# A minibinder for a Bacillus diamine N-acetyltransferase

The target was diamine N-acetyltransferase from Bacillus, possibly just one domain of it.

Target sequence: MNVQLKVVTRENWEEALKLQVKENQLKFVPSVAVSLAKVYIKPDGDNVEYIPFSIYVGDLMVGFVMHAVVRETSDMYWINGFIIDQKQHYKKVLI

Starting binder sequence: EIIRMNERQQQLAAVLRVLFRRMGRETESLTAVREGDRVFLIFETNRGTPTVTIRGPEISYRFRPN

Computed backbone of the complex, before any changes:
């Protein structure tokens, strides 16, 4: 399986905005738009670096994940906004 | 204590394997362990053992000493 992470850019950000979350995840996962806004606003402080990734299998965008790291600790990381498009959940594209 | 991953955990693990590989860490084995209200995904790699903690909607990780 050819899974790749590609940084969200001006070329793919609108496609990322169209990713659809399963209903049972809607209340706990920020939208792609909210996650991308965090890159600019930095709501957790200037020492937190946000890197938004689109998740691809081949040429197909199947999801979104944002990596956050606290610069000063280098060993503290978390994952924001992990989304797999609902049309891709049943296809085992990632497993 | 050792558990079988559900679908969402399996999808997350597949993505994290790729993320760690971008950081120069190739995953050699993966174990899921539940302790209380937390699930740990333990990625044994060629350069350390990132251990991912899932507690409800929160997902974080840190590298544990070998």
């Amino acid at each position: 399986m050819n899974v790749q992470l590609k940084v969200v850019t001006r070329e793919n950000w609108e496609e990322a905005l169209k990713l659809q979350v399963k209903e049972n995840q809607l209340k706990f996962v920020p939208s792609v738009a909210v996650s991308l806004a965090k890159v600019y606003i930095k709501p957790d402080g200037d020492n937190v670096e946000y890197i938004p990734f689109s998740i691809y299998v081949g040429d197909l965008m199947v999801g979104f994940v944002m990596h956050a790291v606290v610069r000063e600790t280098s060993d503290m990381y978390w994952i924001n906004g992990f989304i797999i498009d609902q049309k891709q959940h049943y296809k085992k594209v990632l497993i | 204590e050792i558990i079988r991953m559900n679908e969402r955990q399996q999808q997350l693990a597949a993505v994290l394997r790729v993320l760690f590989r971008r950081m120069g860490r190739e995953t050699e084995s993966l174990t899921a362990v539940r302790e209380g209200d937390r699930v740990f995904l333990i990625f044994e790699t060629n350069r350390g053992t990132p251990t991912v903690t899932i507690r409800g909607p929160e997902i974080s990780y840190r590298f544990r000493p070998n």

All structures and binding effects described here were predicted by a computer model, not measured.

## The pairing strand and the start of the helix

The first mutant changed binder isoleucine 59 to arginine and tyrosine 61 to methionine, and was predicted to bind more weakly than the starting design. Both positions lay in the binder's fourth strand, where Ile59 and Tyr61 had made backbone hydrogen bonds to the target's Ile79 and Tyr77. Those bonds disappeared, as did one from Tyr61 to the target's His67. Arg59 instead lay against target Phe28, and Met61 against target Ile79. The strands seemed to have slipped apart, though neither swap could be blamed individually.

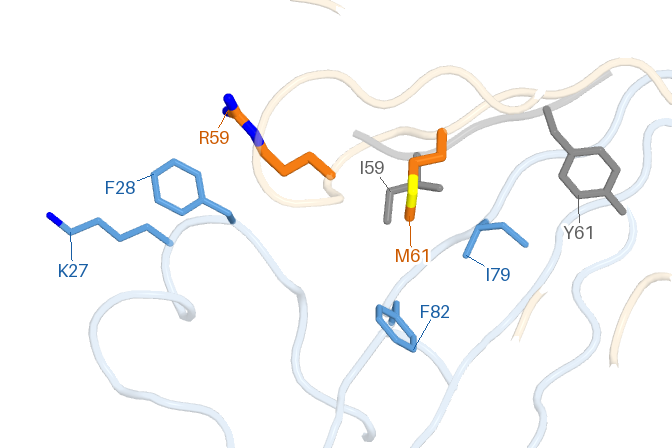
Isoleucine 59 to arginine and tyrosine 61 to methionine near target Phe28 and Ile79, with the old binder overlaid on the new pose; old side chains are gray, new ones orange and target residues blue. Dashes in these pictures mark polar contacts in a single prediction; the text counts only contacts that most of the models share.

Changing leucine 12 to threonine, in the binder's first helix, made the modelled interaction weaker. Both side chains touched the target's Phe82, but the smaller, more polar threonine probably covered the ring less well. Binder Arg8 also lost its hold on that residue. The starting sequence remained the working design.

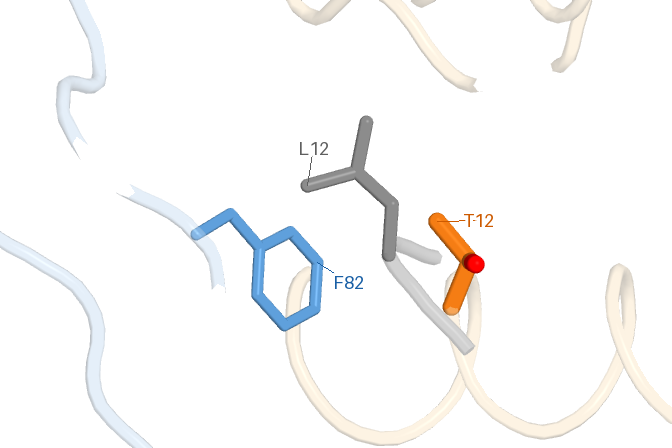
Leucine 12 to threonine beside the target's Phe82.

With glutamine 11 to glutamate, computed binding went up sharply. Glu11 kept the glutamine's contacts with the target's Ile84 and Leu94 and added a hydrogen bond to target His89. Nearby, binder Glu7 formed a salt bridge with target Lys92, while binder Arg8 moved from target Phe82 to His89. A carboxylate is a good hydrogen-bond acceptor, and it appeared to suit this histidine- and lysine-bearing patch. This mutant became the working design.

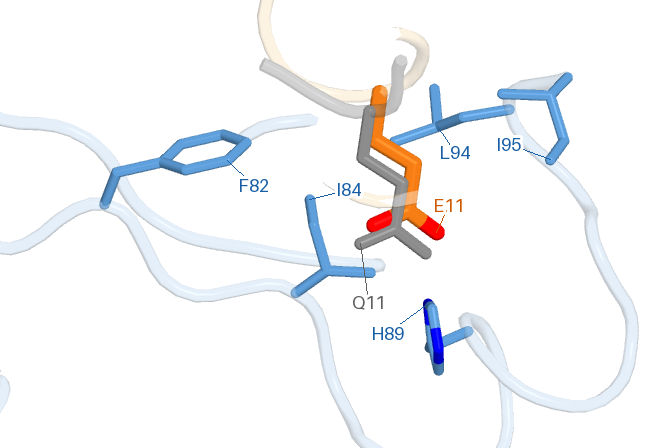
Glutamine 11 to glutamate among the target's Ile84, His89 and Leu94.

The next mutant, tyrosine 61 to lysine, was less likely to bind, by the model. Tyr61 had rested on the target's His67, Tyr77 and Ile79, hydrogen bonding to the first two, whereas lysine only grazed the target strand. Binder Ile59 lost its backbone bond as well, suggesting that the tyrosine had helped hold the two strands together.

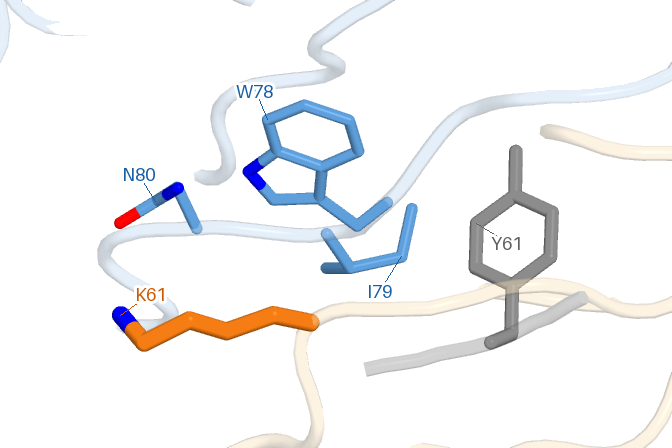
Tyrosine 61 to lysine near the target's Trp78 and Ile79, with the old binder overlaid on the new pose.

## Along the helix

Swapping leucine 16 to phenylalanine made the modelled interaction much weaker. Leu16 had sat against the target's Ile79, but the mutant could not be placed on the target reliably. A rigid ring may have been too bulky for the space, though no dependable structure was available to show it.

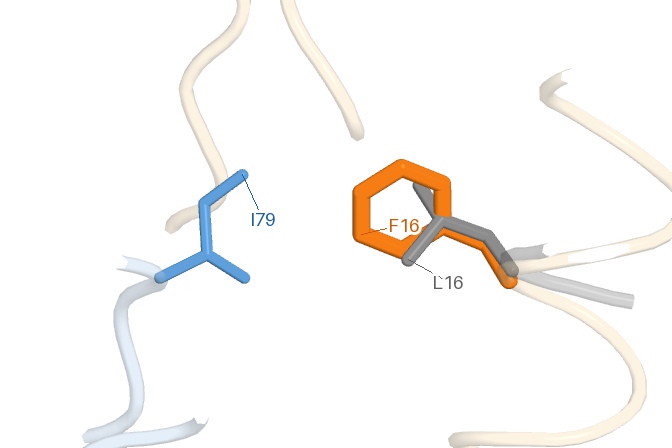
Leucine 16 to phenylalanine beside the target's Ile79.

A mutant combining glutamate 1 to serine with valine 18 to proline was predicted to bind more tightly. Position 1 made no lasting contact with the target in either form. Pro18 kept the valine's contacts with the target's Val3 and Leu5 but left Gln4. Elsewhere, binder Ala14 settled against target Leu94 and binder Arg62 against target Met76, while two other contacts faded. Proline usually strains a helix, and the contacts did not clearly explain the gain or assign it to one swap. Both were carried into the working design.

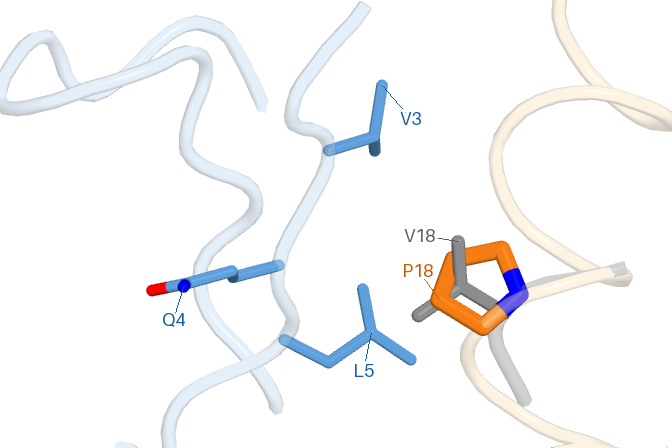
Valine 18 to proline beside the target's Val3, Gln4 and Leu5.

Computed binding fell steeply with glutamate 11 to lysine. The lysine reached only the target's Ile95, giving up Ile84, Leu94 and the hydrogen bond to His89. The salt bridge from binder Glu7 to target Lys92 also broke. Lysine cannot accept a hydrogen bond as glutamate does, and its positive charge was probably unwelcome near that target lysine.

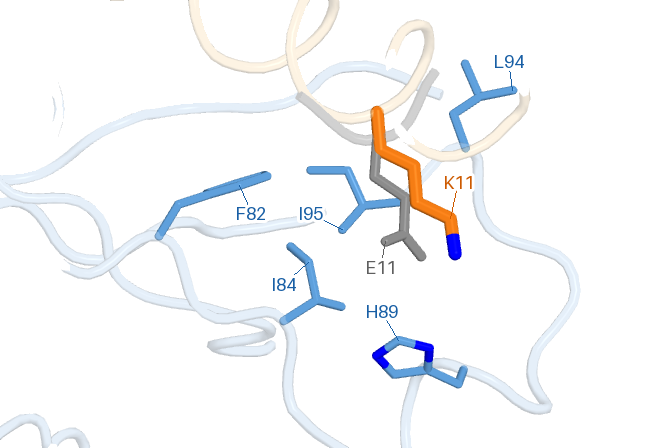
Glutamate 11 to lysine near the target's Ile84, His89, Leu94 and Ile95.

Two reversions together, serine 1 to glutamate and glutamate 11 to glutamine, left the binder far less likely to bind, by the model. Position 1 still had no steady partner. Gln11 touched the target's Ile84 and Leu94 but not His89, and binder Glu7 again parted from target Lys92. Since the earlier single swap at position 11 had shown the same contrast, losing its carboxylate was the likelier cause.

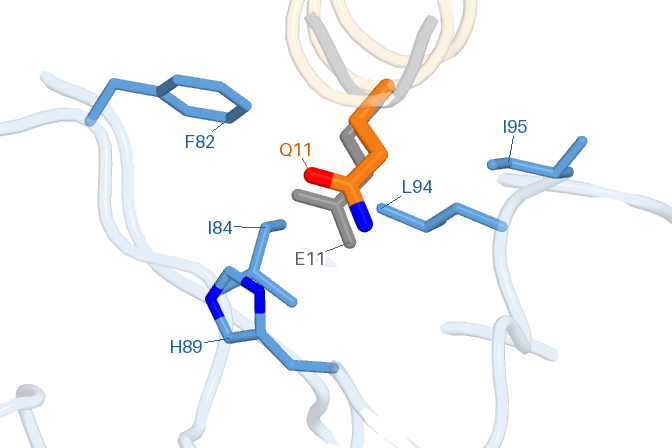
Glutamate 11 to glutamine among the target's Ile84, His89 and Leu94.

The leucine 19 to methionine mutant was predicted to bind much more weakly. Leu19 had fitted among the target's Leu5, Phe53 and His67. Methionine traded Phe53 for the target's Ile79, and binder Pro18 lost touch with target Leu5. Both side chains are hydrophobic, so the difference probably lay in shape, with branched leucine filling the site better than a longer, flexible chain.

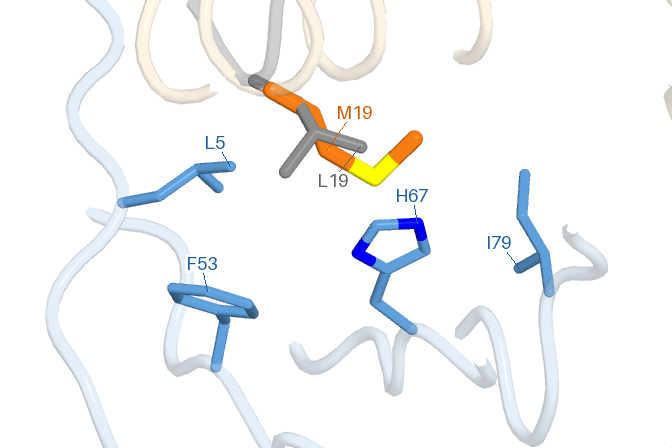
Leucine 19 to methionine among the target's Leu5, Phe53, His67 and Ile79.

## Helix and strand side by side

When arginine 8 to tyrosine was paired with tyrosine 61 to phenylalanine, the modelled interaction became much weaker. Arg8 had by then only brushed the target, and Tyr8 gained a contact with target Phe82. Phe61 retained the backbone bond to the target's Tyr77 and the packing on Tyr77 and Ile79 but, lacking a hydroxyl, lost the bond to His67. That loss was a plausible cause, although Tyr8 could also have contributed.

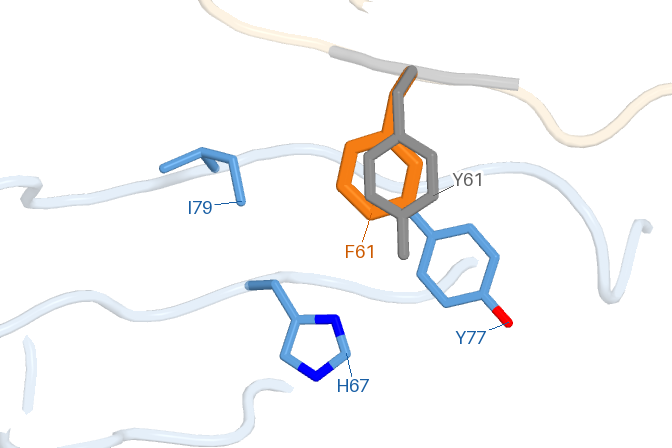
Tyrosine 61 to phenylalanine near the target's His67, Tyr77 and Ile79.

Computed binding rose with arginine 8 to glutamate and methionine 23 to glutamine. In place of the arginine's glancing contacts, Glu8 made a salt bridge with the target's Lys22. Gln23, like the methionine before it, scarcely reached target His67. The new charge pair offered the simplest explanation, but neither swap was tested alone. The working design took on both.

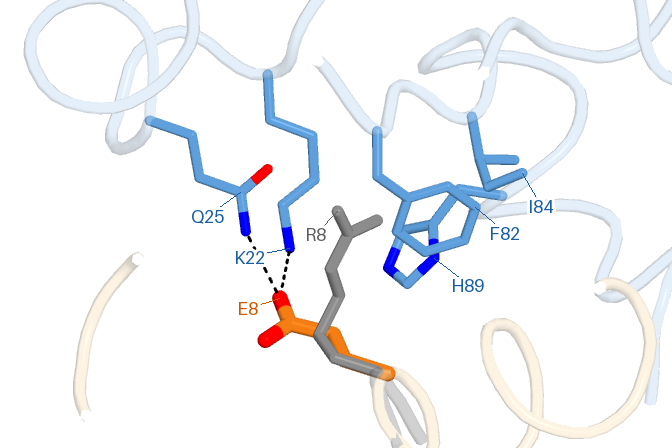
Arginine 8 to glutamate near the target's Lys22, Gln25, Phe82 and His89.

A mutant carrying valine 15 to methionine and arginine 62 to histidine was much less likely to bind, by the model. Val15 had nestled against the target's Ile55 and Phe82, and Arg62 had lain on target Met76 and formed a salt bridge with Asp75. No trustworthy pose emerged for the mutant. Crowding at position 15, loss of the charge pair at position 62, or both might have been responsible.

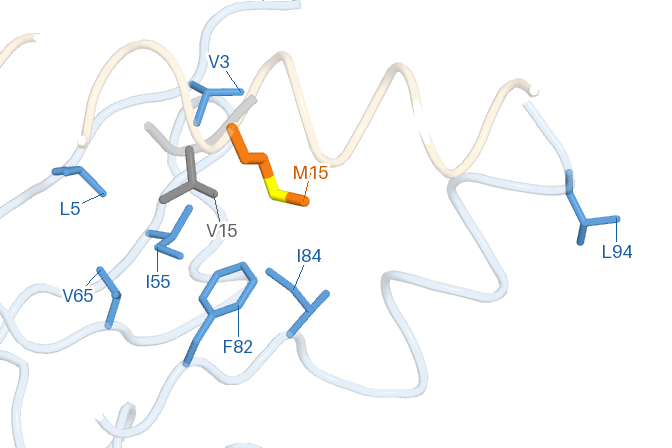
Valine 15 to methionine among target residues including Ile55, Val65 and Phe82.

Tyrosine 61 to histidine lowered computed binding greatly. Although aromatic and able to hydrogen bond, histidine only skimmed the target's Trp78 and Ile79 and made neither of the tyrosine's hydrogen bonds. As with lysine here, the backbone bond from binder Ile59 also went. The site seemed to need tyrosine's particular combination of a broad ring and a far-reaching hydroxyl.

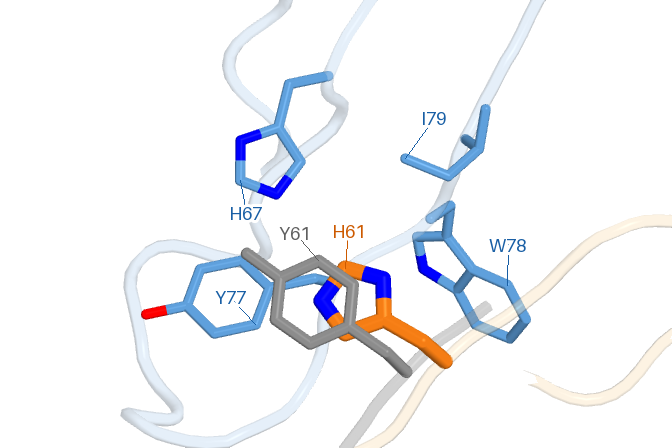
Tyrosine 61 to histidine near the target's His67, Tyr77, Trp78 and Ile79.

With leucine 12 to lysine, the binder was predicted to bind far more weakly. Lysine still touched the target's Phe82, and a few contacts appeared elsewhere, but binder Glu11 lost target Ile84 and binder Pro18 lost target Leu5. Taken with the threonine mutant, this suggested that the position needed a fully nonpolar side chain, and that merely reaching the ring was not enough.

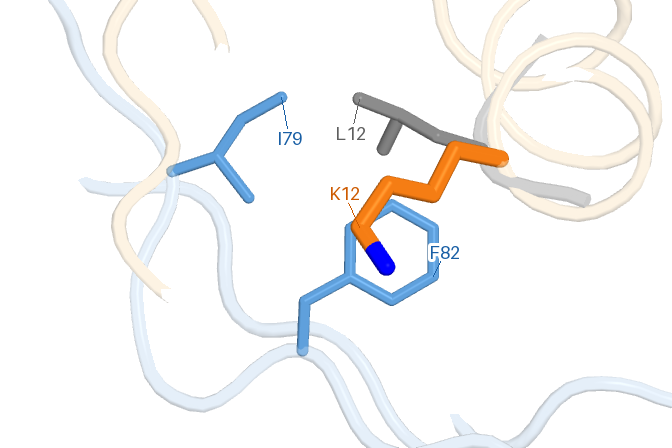
Leucine 12 to lysine near the target's Ile79 and Phe82.

The modelled interaction weakened greatly on changing threonine 27 to valine and serine 60 to phenylalanine. Position 27, in a loop, had no steady target contact before or after. Phe60 touched the target's Met76 and Trp78, just as the serine had. However, binder Arg62 lost its packing on target Asp75, and binder Arg22 its hydrogen bond to the backbone of target Leu5. The large ring may have shifted the binder, though an effect of Val27 on the fold could not be excluded.

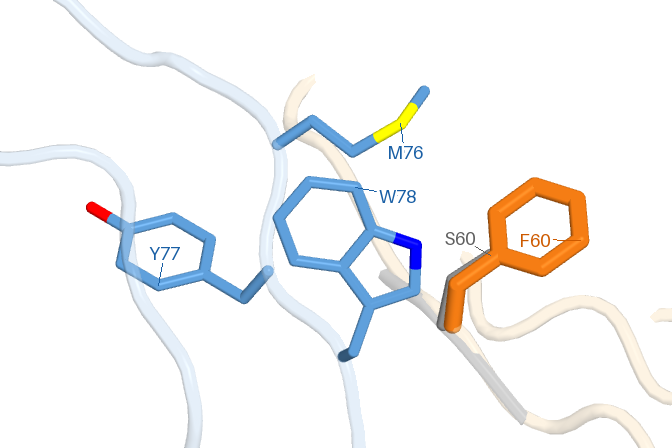
Serine 60 to phenylalanine beside the target's Met76, Tyr77 and Trp78.

Combining leucine 12 to threonine with tyrosine 61 to valine sent computed binding far down. The model found no convincing arrangement of the complex. Thr12 had already lowered predicted binding on its own, and valine could supply neither the ring nor the hydroxyl that had met the target's His67. The helix and strand had probably both lost their grip.

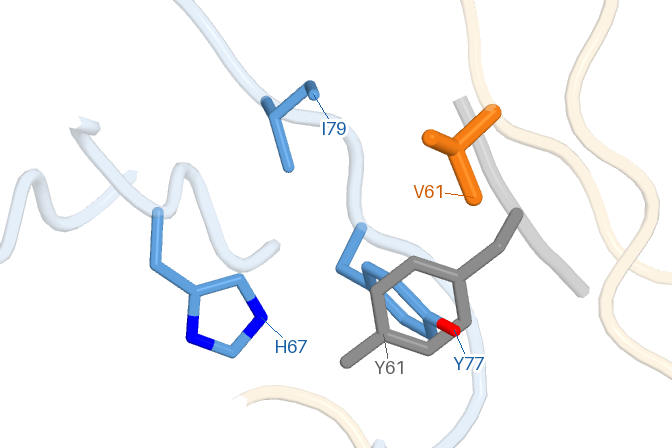
Tyrosine 61 to valine near the target's His67, Tyr77 and Ile79.

## The margins of the interface and their neighbors

Asparagine 6 to threonine together with glutamate 44 to leucine left computed binding essentially unchanged. Position 6 lay in a loop and position 44 in the binder's second strand, and neither held a steady contact with the target in either form. The working design stayed as it was.

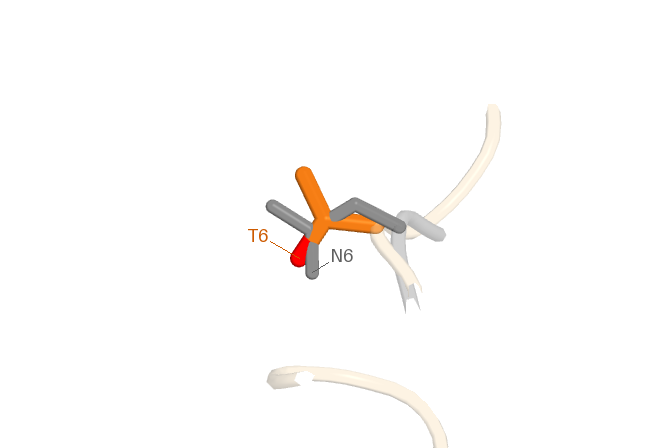
Asparagine 6 to threonine, with no target residue close enough to be drawn.

The mutant with glutamate 8 to phenylalanine and leucine 12 to aspartate was far less likely to bind, by the model. Its position on the target was uncertain. Phenylalanine could not keep the salt bridge to the target's Lys22, and aspartate put a charge where leucine had covered target Phe82. Either could have hurt, and the latter fitted the pattern of earlier polar swaps at position 12.

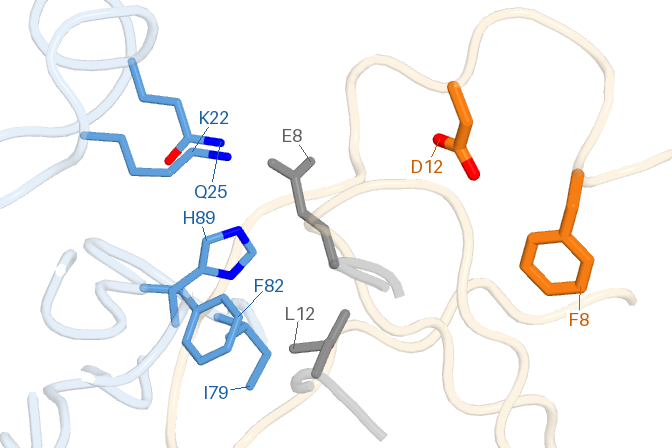
Glutamate 8 to phenylalanine and leucine 12 to aspartate near the target's Lys22 and Phe82, with the mutant overlaid on the earlier design's pose.

Glutamate 11 to lysine, this time with serine 60 to glycine, made the modelled interaction much weaker. No reliable pose was obtained. Lys11 alone had already caused a large predicted drop, accompanied by loss of the bond to the target's His89. Glycine removed the side chain that had met target Met76 and Trp78 and may have loosened the strand, but its share was unknown.

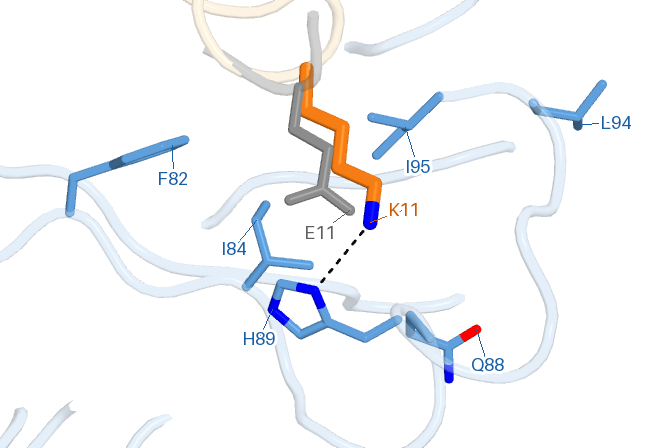
Glutamate 11 to lysine near the target's Ile84, His89, Leu94 and Ile95.

## What this target wants from a binder

The best design overall carried five swaps: glutamate 1 to serine, arginine 8 to glutamate, glutamine 11 to glutamate, valine 18 to proline and methionine 23 to glutamine. It was predicted to bind far more tightly than the starting design, and its interface was modelled with confidence.

Final binder sequence: SIIRMNEEQQELAAVLRPLFRRQGRETESLTAVREGDRVFLIFETNRGTPTVTIRGPEISYRFRPN

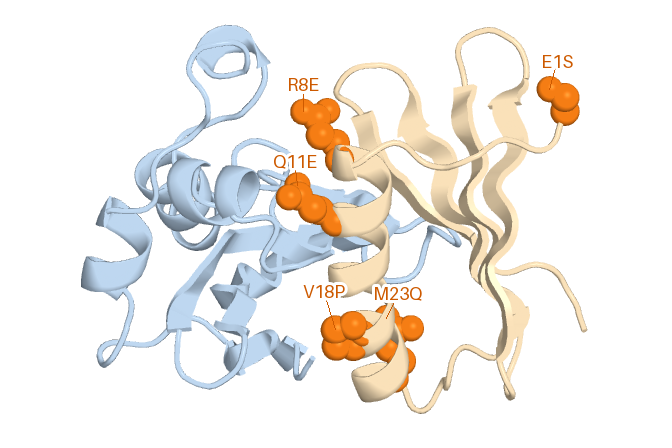
The whole final complex, with the target pale blue, the binder pale orange and side chains that differ from the start shown as orange spheres.

The predictions favored a helix with acidic residues at its start and a closely fitted nonpolar face beyond. Binder Glu11, bonded to target His89, had the clearest support, while binder Glu7 and Glu8 paired with the target's Lys92 and Lys22. Binder Leu12, Val15, Leu16 and Leu19 covered the hydrophobic surface formed by the target's Phe82, Ile55, Ile79, Phe53 and Leu5, with binder Pro18 at its edge.

They also favored a strand paired with the target's Tyr77 and Ile79 through the backbones of binder Tyr61 and Ile59. Position 61 did best as tyrosine, with its ring packed and its hydroxyl available to target His67. On less direct evidence, the model preferred serine at binder position 60 and arginine at 62, opposite target Asp75.

The swaps to avoid, by these predictions, were lysine or glutamine at binder position 11, polar or charged residues at 12, a bulky ring at 16, methionine at 19, and any of the tested replacements for Tyr61.